# Minibinder recognition of a Candidatus Izimaplasma helix-turn-helix protein

The target was a helix-turn-helix conjugative transposon-like domain-containing protein from Candidatus Izimaplasma. The site first engaged was a set of aromatic and aliphatic side chains bordered by charged ones. The binder had 75 residues in three helices.

Target sequence: MEYQRYNDFEIIALIKEGNNDAINLMFDKYSKLISKKIFKFNLYYVYEDMFQEGQMILFNSIKKFDDKYNKTFTRYFEQNLERKFMTYINKMKRRSDIFSENINYIYESNHNVFANSHYYDILLKEIKSILTKKELEVFVLREIKNYSVKFICNKLALEDKFVYNTIHRSKAKIKAHFQD

Starting binder: SDRRFRALLPILLHLRGIFVSEEDRPIMAEIFDPLEDELEELAESSSPSSSTETVRSVVRFFFRAEDILEELRRE

Modelled complex:
């Protein structure tokens, strides 16, 4: 099927006439937009749930879309998607406010999604080859596990100036390596 | 293609968490918008047998975007 030749109004009309194949073409067409918005809203740690929500929003947007809104279907769907994702983010912020600790839970959730990736293992292997053992120890505690500098100083018996300088040098070494 | 694109986004998210301040993350997102086609091309042109080169290319792409961010801040 060459549905790429059809604009959204034509595909939506086919769907409303009962053409179920046209539904799948809209889902395929807009899947990248959903993924891009999950990335932009920093929701990748719940990617599967948010992608499913995006598909539900797409289906509802198709059903409710009306050319009287004087906007493209893409703009209409995008606004609905962004509104839903913002509502989710605000809900998560209120939950974080109830817990008086730190925000490490949300950061570790993102890290866990990343850590299950083949690409993550490759990235870590490269970083381990770039940094000294001490640099890597400080870098992992600070930038991967998100411990405070004060905690790292106490744990490793280091001065705060040394920890800051080590992190800065580690970041510079990583950047220089990959730009090479 | 969609699976490869999804697999590459965690690298960018992780690097953004490390290298970009929370204050600058919205600006970084705007820098990524015009570069999304390049990222999709990286994902589609990547071979499974060259995963190391794929990671290196994505990280290089990220640092190119960070350089743009640094130039915007100097202005």
């Amino acid at each position: 099927m060459e549905y790429q030749r059809y604009n959204d109004f034509e595909i939506i009309a086919l769907i409303k006439e009962g053409n179920n194949d046209a539904i799948n073409l809209m889902f395929d067409k807009y899947s990248k937009l959903i993924s891009k918005k999950i990335f932009k809203f920093n929701l990748y740690y719940v990617y599967e749930d948010m992608f499913q929500e995006g598909q539900m929003i797409l289906f509802n947007s198709i059903k409710k879309f009306d050319d009287k809104y004087n906007k493209t279907f893409t703009r209409y769907f995008e606004q609905n998607l962004e509104r839903k994702f913002m509502t989710y983010i605000n809900k998560m912020k209120r939950r974080s406010d109830i817990f008086s600790e730190n925000i490490n839970y949300i950061y570790e959730s993102n890290h866990n999604v990343f850590a299950n990736s083949h690409y993550y293992d490759i990235l870590l292997k490269e970083i381990k080859s770039i940094l000294t053992k001490k640099e890597l120890e400080v870098f992992v505690l600070r930038e991967i596990k998100n411990y405070s500098v004060k905690f790292i100083c106490n744990k490793l018996a280091l001065e705060d100036k040394f920890v800051y300088n080590t992190i800065h040098r580690s970041k510079a070494k990583i950047k220089a390596h990959f730009q090479d | 293609s969609d699976r490869r694109f999804r697999a590459l986004l965690p690298i960018l998210l992780h690097l953004r968490g490390i290298f970009v301040s929370e204050e600058d993350r919205p600006i970084m997102a705007e820098i990524f918008d015009p570069l999304e086609d390049e990222l999709e091309e990286l994902a589609e042109s990547s071979s499974p047998s060259s995963s190391t080169e794929t990671v290196r290319s994505v990280v290089r792409f990220f640092f190119r975007a960070e350089d743009i961010l640094e130039e915007l801040r100097r202005e």

At the outset, binder helices 1 and 2 met the target around Phe39, while helix 3 ran from target Tyr119 to Phe178. Every structure here was modeled, and every statement about binding is a prediction from those models, not a measurement. Each variant was compared with the baseline, the best design up to that point.

## 1. Ala7→Gln + Leu9→Gln + Pro10→Gly + Ile11→Leu

In helix 1, Ala7 and Ile11 lay against target Tyr119, Leu9 against Phe39 and Tyr44, and Pro10 against Tyr44 and Phe114. Once these replacements were introduced, the predicted binding was neither tighter nor weaker, and the baseline stood.

Gln7 met target Ser117 and Tyr119, Leu11 grazed Leu123, and Gln9 and Gly10 had no steady partners. Binder Arg6 lost its bonds to target Tyr44 and Glu48, suggesting that the region around Tyr44 was dispensable.

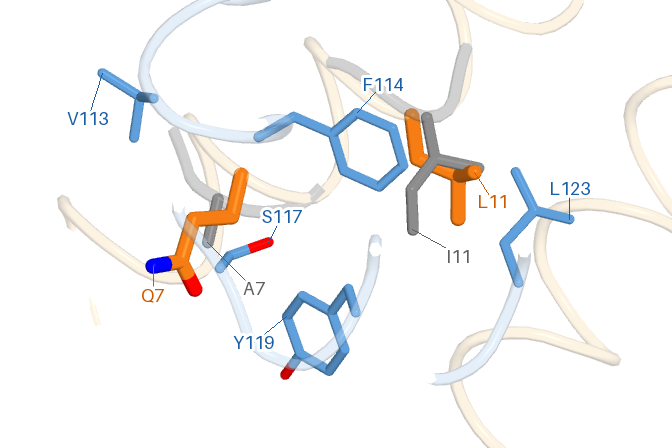
Ala7→Gln and Ile11→Leu near target Ser117, Tyr119 and Leu123, with old side chains gray, new ones orange and target residues blue. Here and below, any dashes link polar atoms that lie close in one sampled model; the text counts only contacts that most of the models share.

## 2. Thr54→Ile

Thr54, in helix 3, rested on target Tyr119. When isoleucine took its place, the predicted association weakened greatly, and threonine was kept.

No reliable binding mode emerged. Isoleucine preserves threonine's branching but trades its hydroxyl for more hydrocarbon, and the contacts did not explain why this baseline was so sensitive to that.

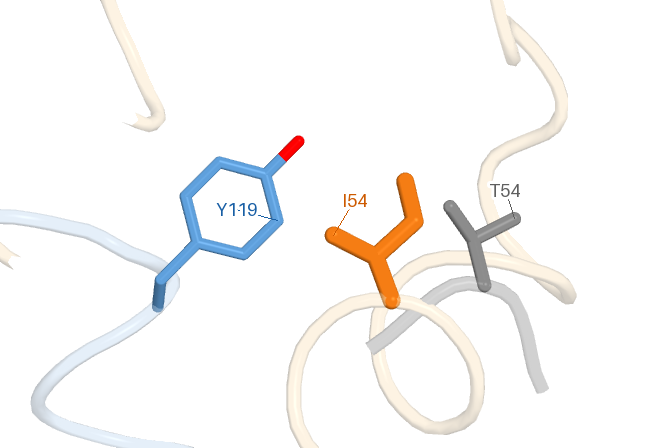
Thr54→Ile beside target Tyr119.

## 3. Phe32→Val + Glu36→Ser + Glu66→Leu

In helix 2, Phe32 touched target Phe39 and Glu36 formed a salt bridge with Lys36. Glu66, in helix 3, paired with target Lys175. The computed verdict on this set was neutral, and it was not adopted.

Ser36 hydrogen-bonded to target Lys36, perhaps standing in for the ion pair. Val32 and Leu66 made no lasting contact, so their predecessors' interactions appeared nonessential.

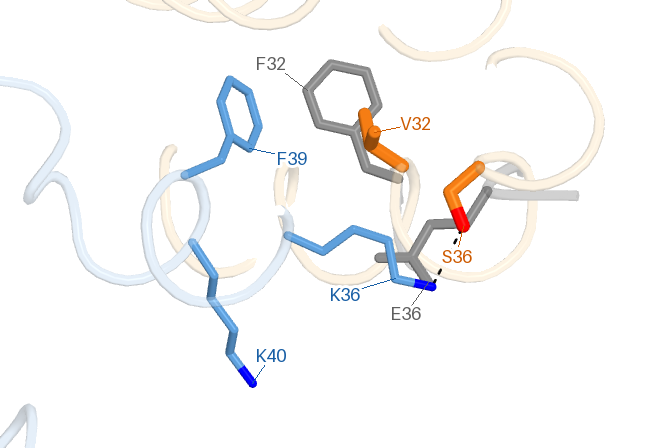
Glu36→Ser and Phe32→Val near target Lys36 and Phe39.

## 4. Pro10→Gly + Gly17→Lys + Met28→Ala

Pro10 lay against target Tyr44 and Phe114, whereas Gly17 (helix 1) and Met28 (helix 2) had no steady partners. The trio was predicted to enhance affinity and became the baseline.

The binder shifted. Gly10 brushed target Phe39, Lys17 lightly touched Phe39, Asn42 and Asn146, and Ala28 remained free. Binder Arg4 gained target Tyr119, and Leu13 gained Ser35 and Lys36, as contacts with Tyr44 were lost. The new seating may account for the gain, but no single replacement could be credited.

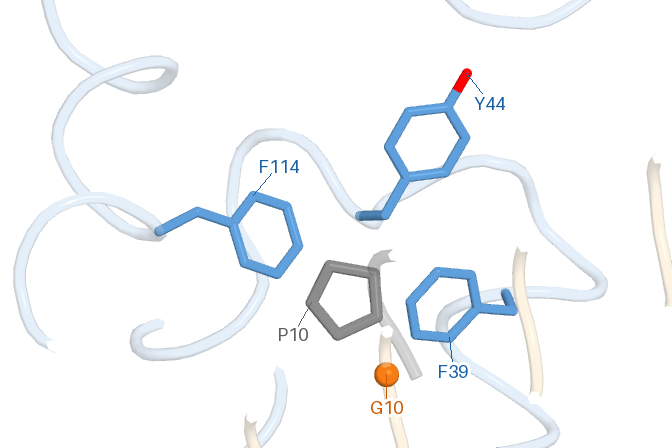
Pro10→Gly near target Phe39, Tyr44 and Phe114.

## 5. Leu13→Pro + Phe19→Ile + Glu36→Asp

Leu13 contacted target Ser35, Lys36 and Phe39, and Phe19, at the end of helix 1, contacted Lys171 and Ile174. Glu36 bridged target Lys32 and Lys36. With these replacements, the modeled binder became far weaker, and the baseline was retained.

It could not be placed reliably. Proline lacks the amide hydrogen needed within a helix and may have distorted helix 1, though losing the aromatic ring or shortening the acid could also have contributed.

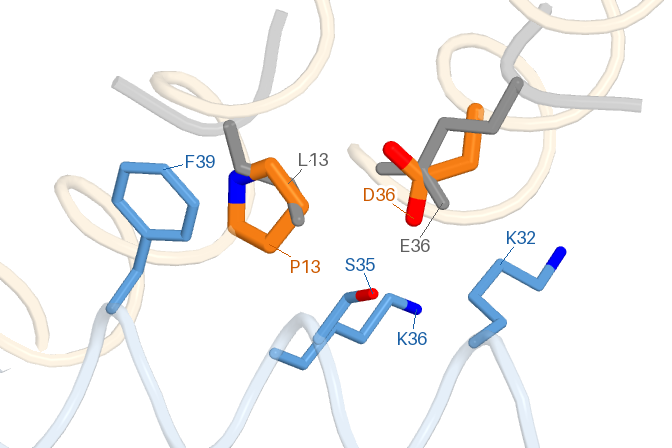
Leu13→Pro and Glu36→Asp, overlaid on the earlier pose near target Lys32, Ser35, Lys36 and Phe39.

## 6. Arg6→Ser + Leu8→Val + His14→Asp

Along helix 1, Arg6 touched target Phe51 and Leu8 touched Tyr119. His14 lay against target Phe39 and Ile144 and hydrogen-bonded to the Glu143 backbone. When the three were replaced, the expected hold on the target weakened sharply, and the variant was dropped.

In a shifted pose, Asp14 met target Tyr120, Ser6 and Val8 disengaged, and binder Arg4 and Leu13 lost contacts. All three new side chains were shorter, which plausibly left helix 1 with too little reach.

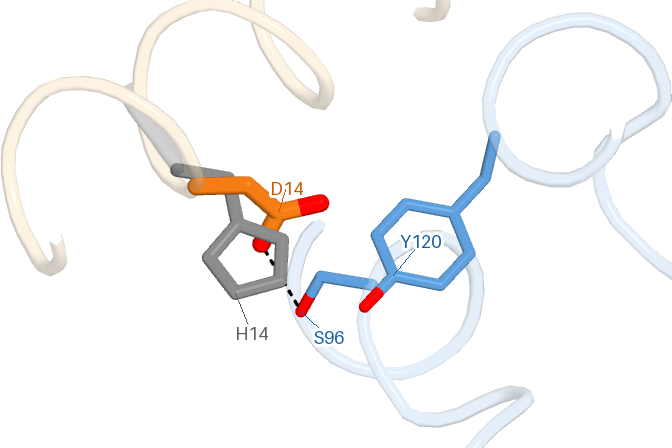
His14→Asp near target Ser96 and Tyr120, with the old binder superposed on the new pose.

## 7. Leu9→Arg + Ile11→Leu + His14→Glu + Ile68→Asp

Leu9 touched target Lys32, and Ile11 sat among Tyr119, Tyr120 and Leu123. His14 held target Phe39, Glu143 and Ile144, while Ile68, in helix 3, had no steady partner. The predicted verdict was favorable, and all four were carried forward.

The pose moved again. Glu14 hydrogen-bonded to target Tyr107 and lay against Phe114, Leu11 met Phe114 and Leu123, Arg9 skimmed Asn110, and Asp68 stayed free. Binder Arg6 and Ala7 gained target Val113, and Leu13 moved to Tyr107.

Helix 1 had apparently found a better surface. Glutamate reaches one carbon farther than aspartate, which may suit a tyrosine hydroxyl there, but neither acid was tested alone.

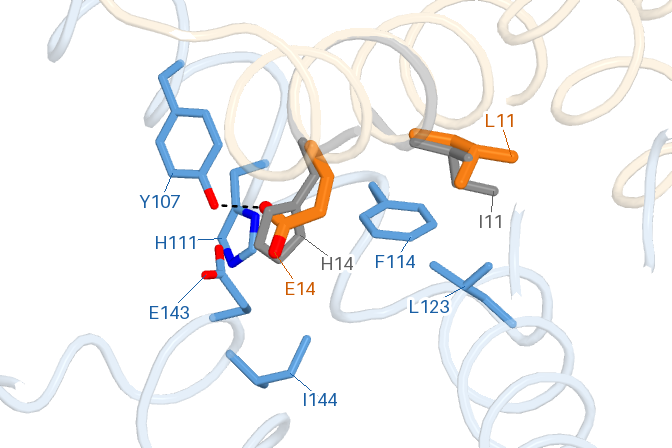
His14→Glu and Ile11→Leu near target Tyr107, Phe114 and Leu123, with the old binder superposed on the new pose.

## 8. Arg6→Gln + Ile18→Arg + Thr52→Phe + Arg56→Ala

Arg6 rested on target Val113. Ile18 lay against target Phe139 and Glu143, with a backbone hydrogen bond to Lys171. In helix 3, Thr52 touched target Ile122, and Arg56 paired with Glu126 and touched Phe178. This combination was predicted to reduce affinity severely and was rejected.

No dependable complex resulted. A charge beside target Phe139, a bulky ring against Ile122 and the removal of a salt bridge were all plausible causes.

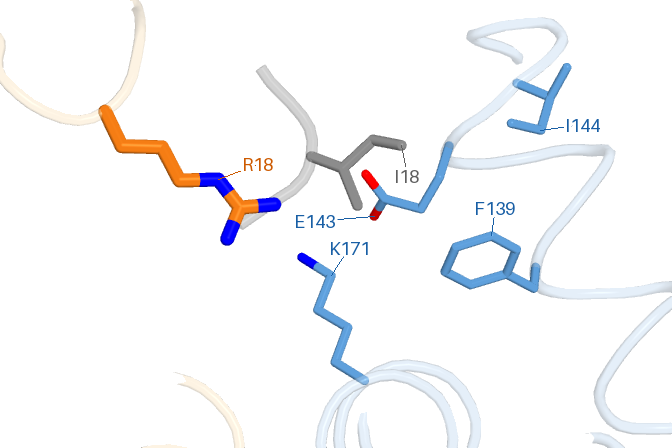
Ile18→Arg, overlaid on the earlier pose near target Phe139, Glu143, Ile144 and Lys171.

## 9. Arg16→Lys + Lys17→Leu + Phe19→His

Arg16 had no steady partner. Lys17 touched target Tyr107 and hydrogen-bonded to Asn146, and Phe19 lay against Lys171 and Ile174. Once these were replaced, the predicted binding was much weaker, leaving the baseline in place.

The model settled on no clear orientation. Leucine cannot form lysine's side-chain hydrogen bond, and histidine is smaller and more polar than phenylalanine. As in variant 5, Phe19 may have mattered, though it was never changed alone.

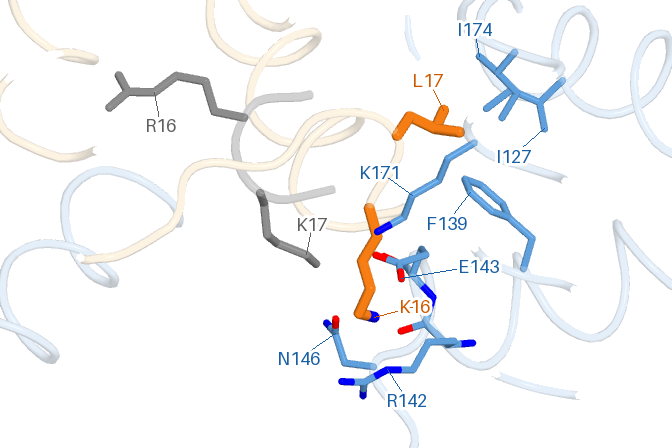
Lys17→Leu and Arg16→Lys, overlaid on the earlier pose near target Phe139, Glu143 and Asn146.

## 10. Arg3→Gly + Phe63→Trp + Asp67→Ser

Arg3 only grazed target Val113. In helix 3, Phe63 lay against target Ile174, Lys175 and Phe178, and Asp67 formed a salt bridge with Lys175 and a hydrogen bond with Gln179. When this set was applied, the modeled interaction weakened, and it was discarded.

Gly3 still grazed target Val113. Trp63 exchanged Ile174 for Gln179, and Ser67 merely brushed Gln179. Either a poorer ring fit or the missing carboxylate could explain the loss.

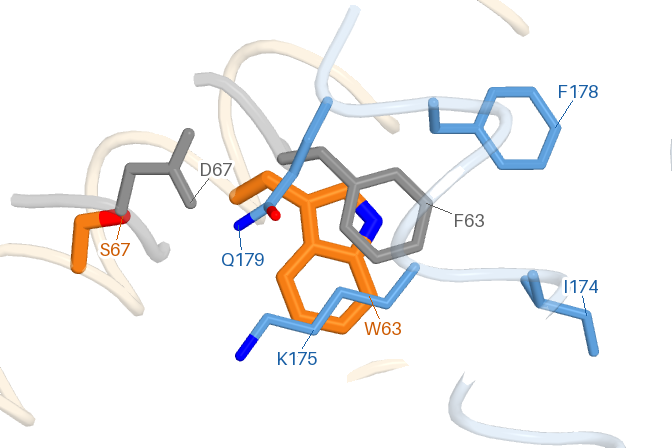
Phe63→Trp and Asp67→Ser near target Ile174, Lys175, Phe178 and Gln179.

## 11. Asp67→Pro

Asp67 bonded to target Lys175 and Gln179. The computed verdict on proline was unfavorable, so aspartate stayed.

Pro67 only skimmed target Gln179. Binder Thr54 lost target Tyr119, although Arg56 gained packing with Glu126. Both serine and proline removed the same polar bonds, suggesting that the acid was useful, though proline may also have strained the helix.

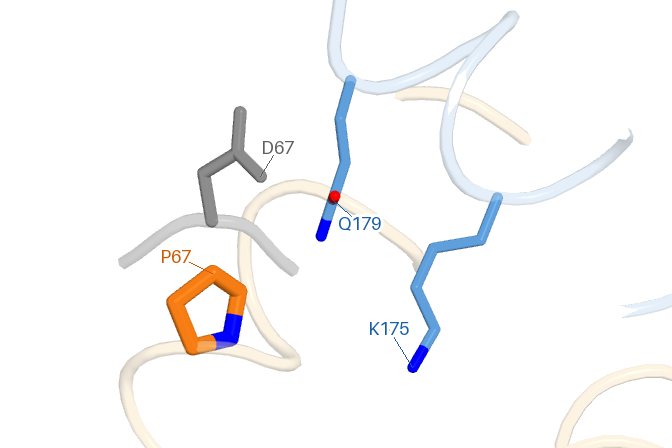
Asp67→Pro near target Lys175 and Gln179.

## 12. Glu44→Asp

Glu44, in helix 2, had no steady contact with the target. Its replacement was predicted to be affinity-neutral and was not kept.

Asp44 was equally unengaged, as might be expected for a conservative change outside the interface. Elsewhere, binder Glu14 gained a hydrogen bond to target His111.

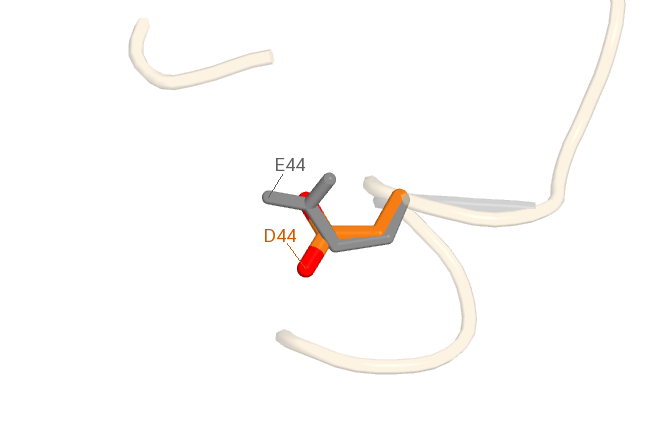
Glu44→Asp, with the old binder superposed on the new pose and no target residue near enough to draw.

## 13. Thr54→Ile

Thr54 still rested on target Tyr119, now in a baseline carrying the replacements of variants 4 and 7. With isoleucine introduced, the predicted binding was about the same, and threonine remained.

Ile54 kept the contact with target Tyr119. The contrast with variant 2 suggests that tolerance here depended on the rest of the interface, perhaps on how helix 1 was seated.

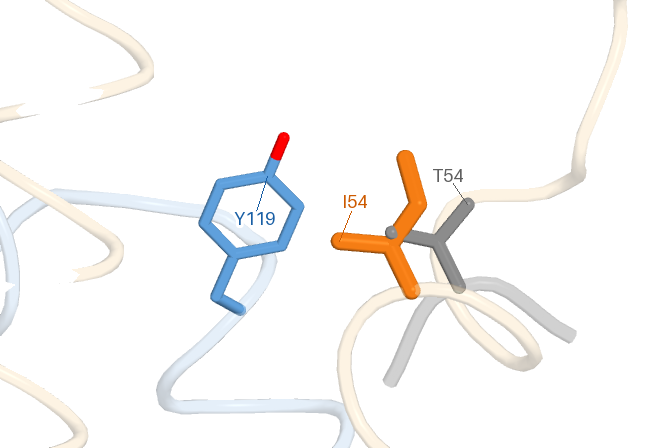
Thr54→Ile next to target Tyr119.

## 14. Val59→Met

Val59, in the middle of helix 3, touched target Phe178. When methionine was substituted, the predicted association strengthened, and this variant became the baseline.

Met59 spanned target Leu123 and Phe178, the pose shifted, and binder Arg56 added packing with target Glu126. A nonpolar side chain larger than valine probably filled this region better.

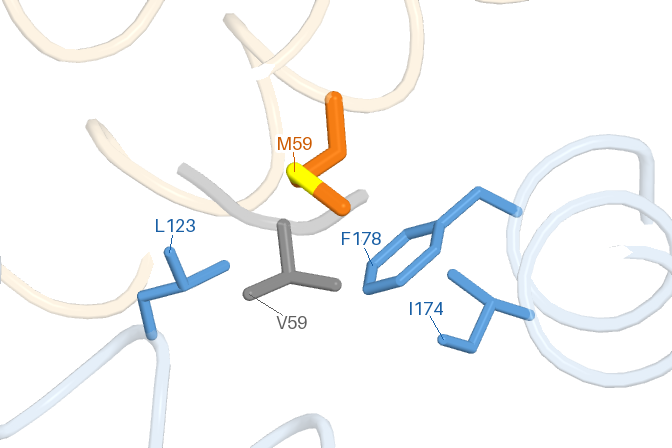
Val59→Met among target Leu123, Ile174 and Phe178.

## 15. Glu40→Ala + Met59→Ile + Glu66→Leu

Glu40, in helix 2, paired with target Lys71 and hydrogen-bonded to Gln79. Met59 touched target Leu123 and Phe178, and Glu66 paired with Lys175. The computed verdict was neutral, and the baseline stood.

Ala40 met target Arg83, Ile59 kept only Phe178, and Leu66 disengaged. Binder Arg56 lost target Phe178, but Asp33 gained a salt bridge with Arg94 and Glu36 a hydrogen bond with Thr87. These gains may have offset the losses, or the Leu123 contact may not have been essential.

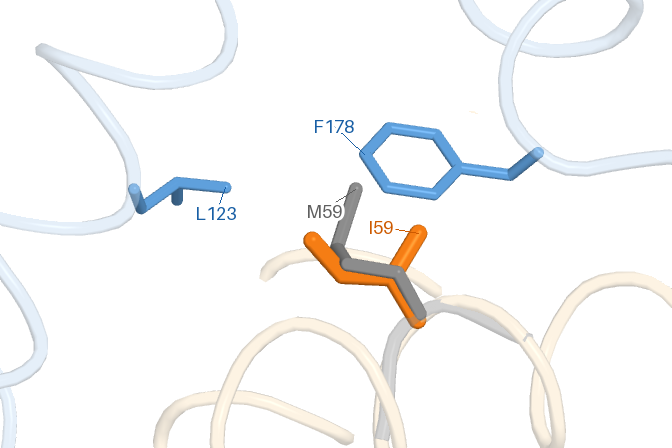
Met59→Ile near target Leu123 and Phe178, with the old binder superposed on the new pose.

## The resulting design and the target's preferences

The best design was variant 14, which carried Leu9→Arg + Pro10→Gly + Ile11→Leu + His14→Glu + Gly17→Lys + Met28→Ala + Val59→Met + Ile68→Asp. It was predicted to bind far better than the starting design, through a confidently modeled interface.

Final binder: SDRRFRALRGLLLELRKIFVSEEDRPIAAEIFDPLEDELEELAESSSPSSSTETVRSVMRFFFRAEDDLEELRRE

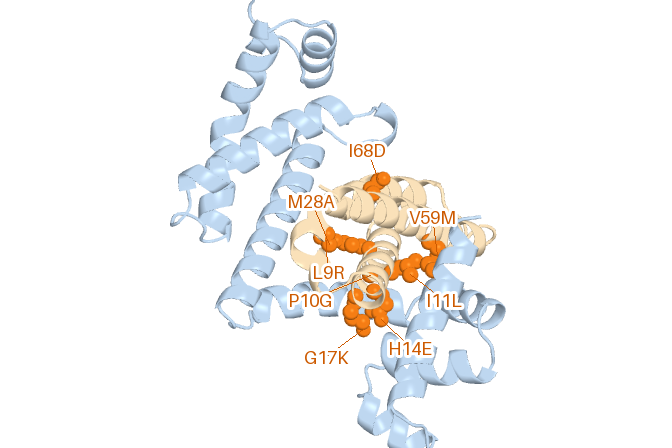
The final complex, with the target pale blue, the binder pale orange and side chains that differ from the start as orange spheres.

The predictions favored a nonpolar core. Binder Leu8, Leu11 and Val55 covered target Phe114, Tyr119, Ile122 and Leu123, while Ile18 and Phe19 met Phe139 and Ile174. Met59 and Phe63 lay against target Phe178, with methionine preferred to valine at 59.

Around this core, the models favored complementary polar groups: binder Glu14 for target Tyr107 and His111, Lys17 for Asn146, Arg56 for Glu126, and Asp67 for Lys175 and Gln179. Evidence from single replacements supported positions 59 and 67, while the other preferences rested on contacts and grouped changes. Binder positions 40, 44 and 66 appeared more forgiving.

The predictions argued against proline at binder positions 13 and 67, and against losing the acid at 67. They also disfavored combinations that shortened the contacting side chains of helix 1, put a charge at 18 or replaced Phe19.